Interviewer: The target is a PqqD family protein from Nitrobacteraceae: MQYYTTEVPKIISKEFDDEVVLANYDSGLYYSLADSGAKVWLALRAGASDQSIITAFAGKFPAAADVEASVRAFIAHLVREGLIVPADSGDQNAGPSLDLLHEFQAPVLDRFDDLKELLLLDPVHDVDEAGWPVKADDVR

The starting binder is a nanobody, numbered sequentially along its chain: EVQLVESGGGLVQAGGSLRLSCAASGSTSKILETGWYRQAPGKQRVVVASILLEIPPMYSNSVKGRFTISRDNAKNTVYLQMNSLKPEDTAVYYCWLRKVRGGPYWGQGTQVTVSS

A model of the two together, with the target as the first chain:
């Protein structure tokens, strides 16, 4: 049983109606989480353990294959991207909100670097040393 | 599929104030970043102020303390309040918006001219 924290420096999140968007504003990478992936993320942010998340999904979708393996792989992916970090404690009462999920689909972390990377890596302006692309057409 | 329309530009004396507005229409959900750029004659387009997701607004050093960016989500409108204007603020000001999936989108620009 492992807890995680989502309070990682330079990582920000926003919950939209049908997805969660994460951004690392040091790297300029951003990510999208939908369906089961969004539910896993929100549960982790609320302090849930990996095991309590797996148990909740397995309870709601008893016929689904590979629930534990796919949730553990997704959490490992979040760790590899630096979006969460292991924590010593959490909230034993926390768990995912699964009321609106119709089926279990393996959670997926979509990663995007095509717009923000260009803006963050080209410090050609006199602003806060963050820099912006000089060619607006290149950002489209 | 997103249209941006700037307004509020014009001619103003040094020390004066202007408020720019940028109304967004079309498919305006899931905004990742929005803000203002400006382009002075013969120069590159440079950032003035921006809002990325939920973090506090960012400003260029040349406008900090004088300009304030704000956002009204109910009206899909972004504002730039420009105070203590200087002749070097003279430029075409462009509104800019990027969605999580889509963009960037640019307005046509609004001229700001600060006379000495």
């Amino acid at each position: 049983m492992q807890y995680y924290t989502t309070e990682v420096p330079k990582i920000i999140s926003k919950e939209f109606d049908d997805e969660v968007v994460l951004a690392n504003y040091d790297s300029g990478l951003y990510y999208s989480l939908a369906d089961s992936g969004a539910k896993v993320w929100l549960a982790l942010r609320a302090g849930a353990s990996d095991q309590s998340i797996i148990t909740a999904f397995a309870g709601k979708f008893p016929a689904a294959a590979d629930v534990e393996a796919s949730v553990r792989a997704f959490i490992a992916h979040l760790v590899r991207e630096g979006l969460i970090v292991p924590a010593d404690s959490g909230d034993q009462n926390a768990g995912p909100s699964l009321d609106l999920l119709h089926e279990f689909q393996a959670p997926v972390l979509d990663r995007f670097d095509d717009l923000k990377e260009l803006l963050l890596l080209d410090p050609v302006h006199d602003v806060d040393e963050a820099g912006w692309p000089v060619k607006a057409d290149d950002v489209r | 599929e997103v249209q941006l329309v700037e307004s509020g530009g014009g001619l103003v004396q040094a020390g004066g104030s202007l408020r720019l507005s940028c109304a967004a229409s079309g498919s305006t959900s899931k905004i990742l970043e929005t803000g203002w750029y400006r382009q002075a004659p013969g120069k590159q387009r440079v950032v003035v102020a921006s809002i990325l997701l939920e973090i506090p607004p960012m400003y260029s050093n040349s406008v900090k303390g004088r300009f304030t960016i704000s956002r009204d989500n109910a009206k899909n409108t972004v504002y730039l309040q420009m105070n203590s204007l200087k002749p070097e603020d003279t430029a075409v000001y462009y509104c800019w918006l990027r969605k999580v999936r889509g963009g960037p989108y640019w307005g046509q620009g609004t001229q700001v001219t600060v006379s000495s």

Where does it sit?

Designer: Against target strands carrying I12, K14, F16, E19, V21 and Y30, and a neighboring stretch around L115 and L119. The site is hydrophobic, with charges nearby. All structures and outcomes here are computational predictions, not measurements.

Interviewer: What does R101S do in CDR3?

Designer: R101 forms a salt bridge with target E19 and a hydrogen bond with target S32. With serine, predicted affinity decreases. No reliable pose emerges, but serine is probably too short to replace those links, and it has no charge.

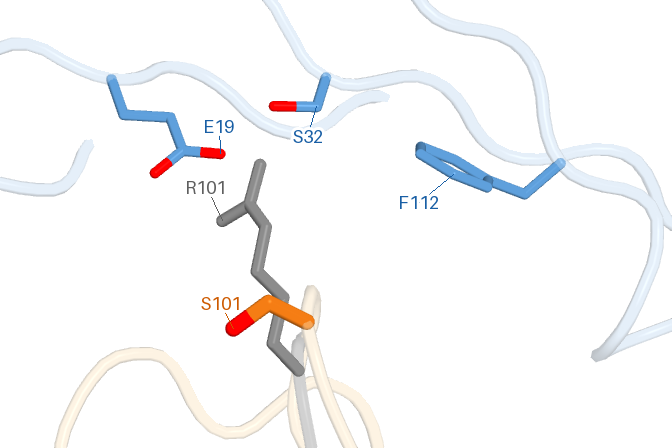
R101S near target E19, S32 and F112, with the old side chain gray, the new one orange and target residues blue. Each close-up shows one of several predicted models, with close polar atoms joined by dashes; the text counts only contacts that most of the models share.

Interviewer: And L53R/Y59R/R98N?

Designer: In CDR2, L53 touches target I12 and Y59 has no stable contact, while CDR3's R98 rests on target L115 and L119. The variant scores far below the start, which remains the incumbent. Its placement is uncertain. Lost packing may contribute, but no single substitution can be blamed.

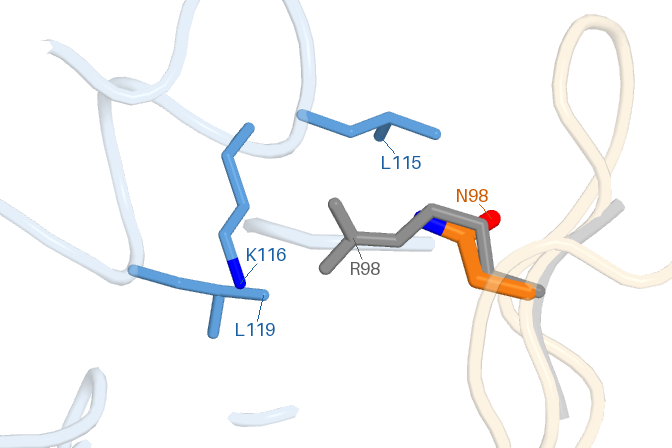
R98N near target L115, K116 and L119, with the variant laid onto the earlier pose.

Interviewer: What about E54D/I55T/R101K?

Designer: In CDR2, E54 pairs with target K14, and I55 touches target I12 and Y25. R101 holds target E19 and S32. Predicted affinity increases, making this the incumbent. In a shifted pose, D54 keeps the salt bridge, T55 keeps only target I12, and K101 grazes target E19 and F112. Binder L52 picks up target Y25. The gain can't be assigned to one substitution.

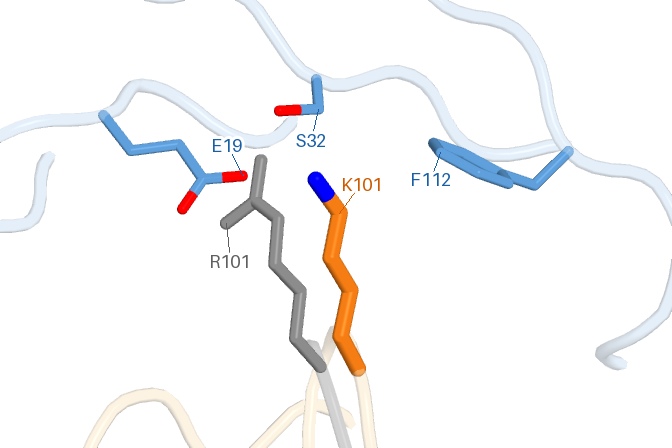
R101K beside target E19, S32 and F112.

Interviewer: From there, D54G?

Designer: D54 lies against target K14 and pairs with its charge. Glycine is predicted to destabilize the complex. It makes no lasting contact, and although binder R98 gains target L115, that apparently doesn't repay the lost salt bridge.

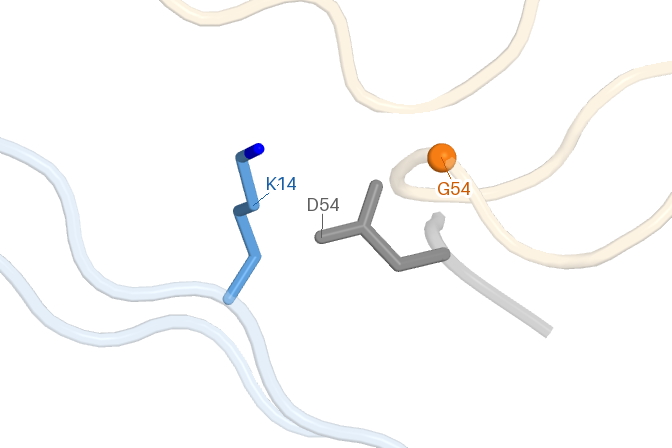
D54G beside target K14.

Interviewer: How does L53K fare?

Designer: L53 now nestles against target I12, K14 and V21. Predicted affinity is far lower with lysine. There is no dependable pose, but a positive charge probably suits neither the hydrophobic patch nor the target lysine beside it.

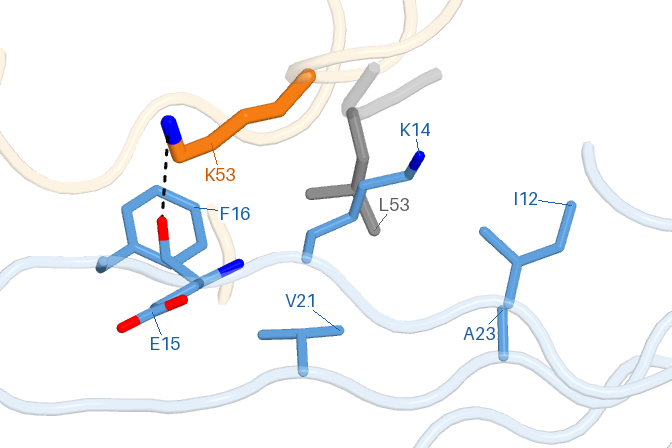
L53K among target I12, K14, F16 and V21.

Interviewer: And P57L, also in CDR2?

Designer: P57 has no consistent target partner. The variant scores above the incumbent and replaces it. L57 reaches target Y25 and W132, and as the pose adjusts, binder K30, L52 and L53 gain packing against target E19, A23 and S13, respectively. Leucine plausibly suits the aromatic rings, and removing proline may also free the backbone.

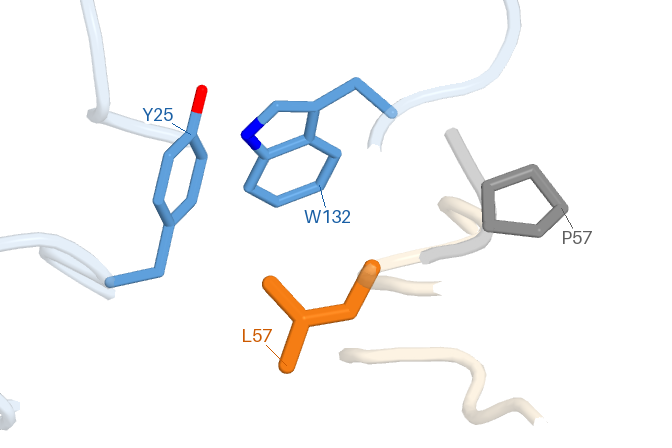
P57L near target Y25 and W132, with the old binder laid onto the new pose.

Interviewer: What happens with L53T?

Designer: L53 at this point spans target I12, S13, K14, F16 and V21. Predicted affinity decreases. Threonine retains only target K14, and new hydrogen bonds from binder E33 to target Y30 and binder T55 to target K14 don't compensate. It is probably too short to cover the patch.

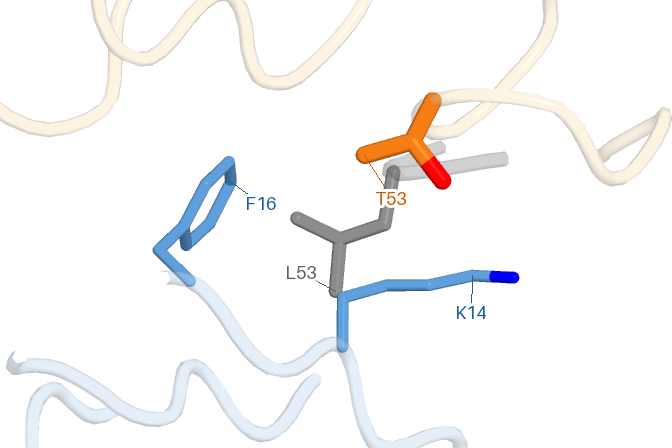
L53T near target K14 and F16, with the old binder laid onto the new pose.

Interviewer: And next door, L52N?

Designer: L52 contacts target I12, A23 and L115. Asparagine is predicted to destabilize the complex greatly. It hydrogen-bonds to target Y30 instead, while binder L53 loses target F16, and binder V100 loses target V21 and a backbone bond to Y30. A polar group here seems to unsettle hydrophobic packing across the site.

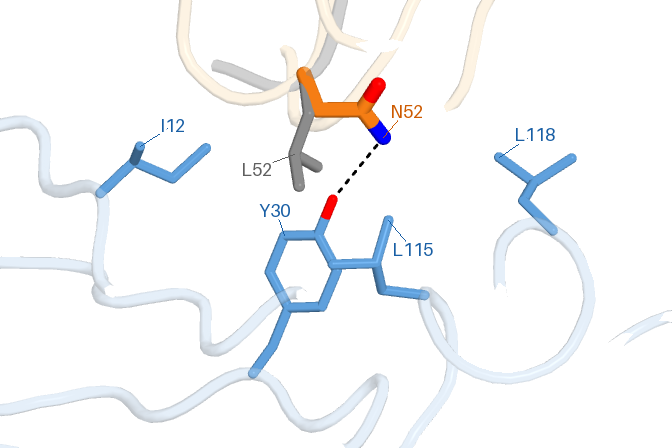
L52N near target I12, Y30 and L115, with the old binder laid onto the new pose.

Interviewer: What about L32V in CDR1?

Designer: Binder L32 leans on target Y30 and L115. The variant scores below the incumbent. Valine keeps only Y30, and binder R98 loses a salt bridge with target D114. Leucine's extra reach likely lets it bridge strand and helix.

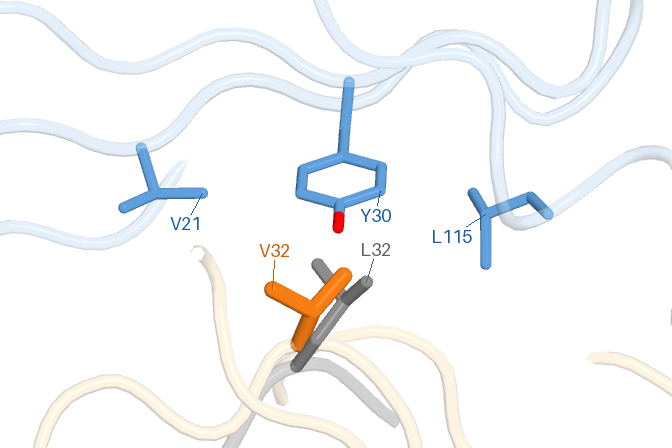
L32V beside target V21, Y30 and L115.

Interviewer: And L53V?

Designer: L53 covers target I12, S13, K14, F16 and V21. With valine, predicted affinity decreases sharply. Only the K14 contact survives, so hydrophobicity without leucine's length and shape seems insufficient. The contacts don't explain why valine costs more than threonine.

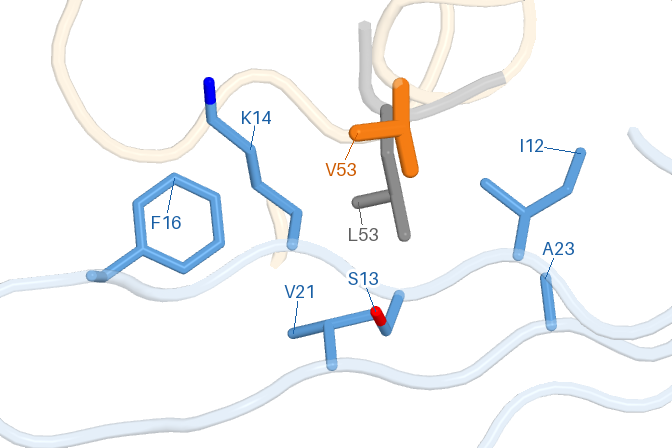
L53V among target I12, S13, K14, F16 and V21.

Interviewer: What does P104A do in CDR3?

Designer: P104 sits against target L118. Predicted affinity is higher with alanine, and the substitution is carried forward. A104 has no regular contact itself, but the pose moves. Binder R98 gains target L118, binder V100 gains target F16 while losing its backbone bond to Y30, and binder K101 forms a salt bridge with target E19. The benefit looks indirect, perhaps from the loop resettling without proline.

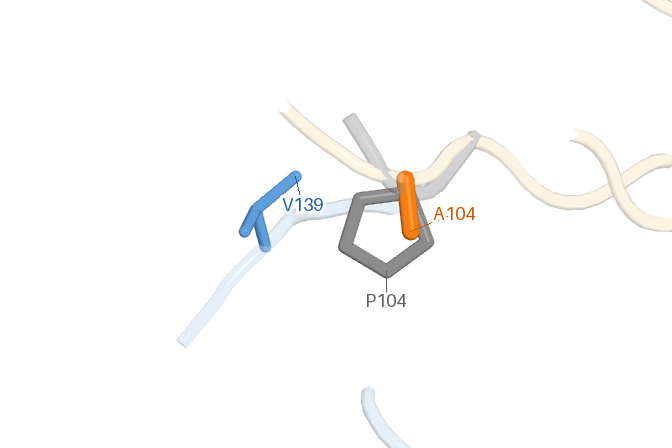
P104A near target V139, with the old binder laid onto the new pose.

Interviewer: And W96Y?

Designer: This CDR3 tryptophan touches target L118 and W132. Predicted affinity is about unchanged, so the incumbent stays. Tyrosine keeps L118 but not W132, and binder R98 gains packing against target D114. A smaller aromatic ring appears adequate.

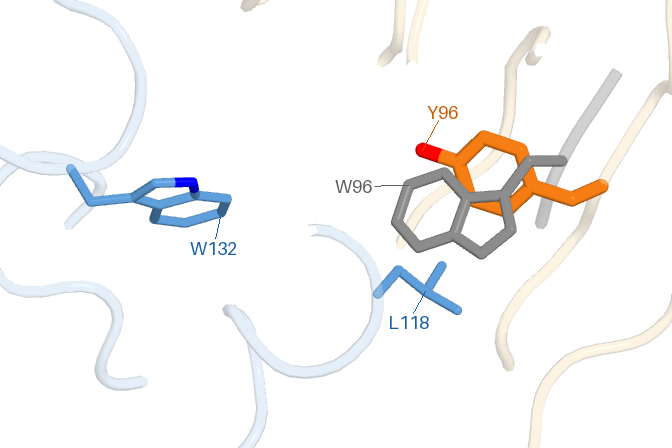
W96Y beside target L118 and W132.

Interviewer: How about L32I/S50V/V100W?

Designer: Binder L32 touches target Y30 and L115, S50 in CDR2 has no stable partner, and V100 meets target F16 and V21. Together, the substitutions score below the incumbent. I32 trades target L115 for F16, and V50 remains unengaged. W100 hydrogen-bonds to target E19 and spreads over V21, Y30, F112 and L115. Meanwhile binder L52 loses target A23 and L115, and binder L53 loses target F16. Tryptophan may displace those leucines, though its effect isn't isolated.

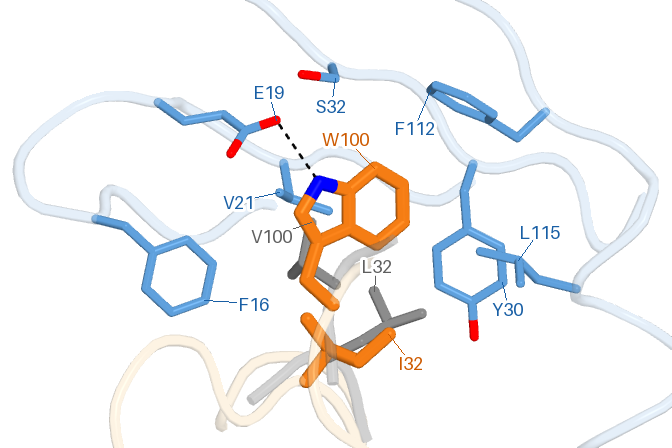
V100W and L32I among target F16, E19, V21, Y30, F112 and L115.

Interviewer: And V100A?

Designer: That shortens the side chain lying on target F16 and V21. Predicted affinity is lower. Alanine only brushes target Y30, binder L53 loses target F16, and binder K101 loses its hydrogen bond to target S32. Valine probably fills space that steadies these neighboring contacts.

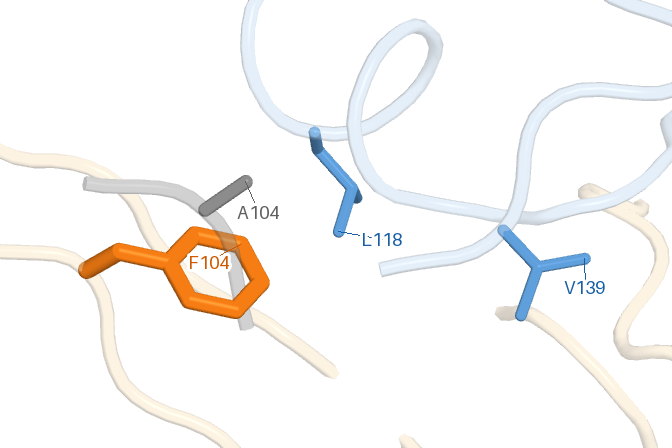
V100A near target F16, E19, V21 and Y30.

Interviewer: What about A104F?

Designer: A104 has no persistent contact with the target. The variant scores about level with the incumbent, which is retained. Phenylalanine finds no partner either, and binder R98 slips off target L118. Added bulk here seems to offer nothing.

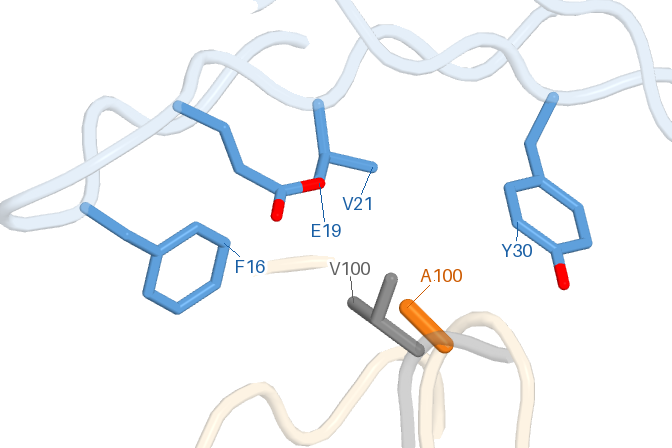
A104F near target L118 and V139.

Interviewer: And L53Y/D54Y/L57F?

Designer: L53 covers the target patch around I12, F16 and V21, D54 pairs with target K14, and L57 now touches only target Y25. Predicted affinity decreases steeply. No trustworthy pose results. Crowding by the rings and loss of the salt bridge are plausible causes, but they can't be separated.

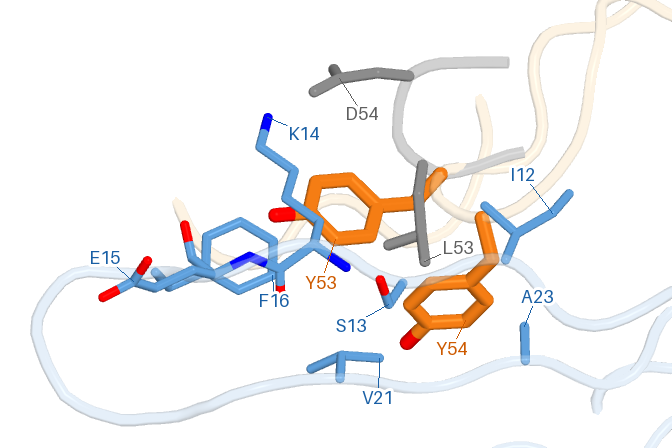
L53Y and D54Y near target I12, K14, F16 and V21, with the variant laid onto the earlier pose.

Interviewer: Which design comes out best overall?

Designer: The one carrying E54D/I55T/P57L/R101K/P104A, which scores far above the start and has a confidently predicted interface: EVQLVESGGGLVQAGGSLRLSCAASGSTSKILETGWYRQAPGKQRVVVASILLDTPLMYSNSVKGRFTISRDNAKNTVYLQMNSLKPEDTAVYYCWLRKVKGGAYWGQGTQVTVSS

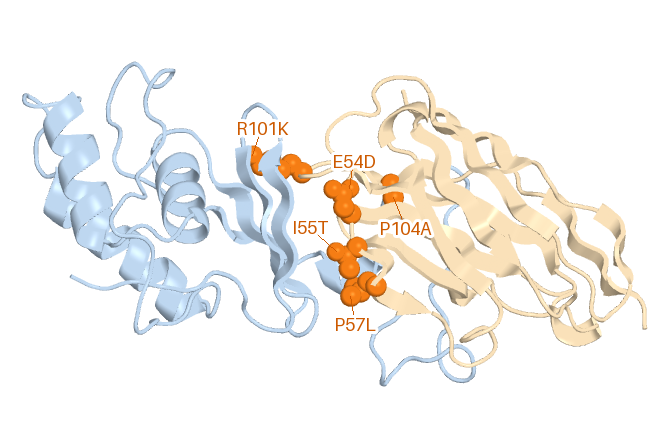
The whole final complex, with the target pale blue, the binder pale orange and side chains that differ from the start as orange spheres.

Interviewer: So what does this target want from a binder?

Designer: The predictions favor closely fitted hydrophobic side chains: leucine at 53 over target I12, F16 and V21, leucine at 52 against target I12, A23 and L115, leucine at 32 on target Y30 and L115, and valine at 100 on target F16 and V21.

Around that core, they favor an acid at 54 for target K14, a long basic residue at 101 for target E19, and leucine at 57 for target Y25. Tryptophan and tyrosine both serve at 96, and proline is better replaced at 57 and 104. They disfavor charged or short branched residues at 53, a polar residue like asparagine at 52, and trimming 32, 54, 100 or 101 until the side chain no longer reaches its partners.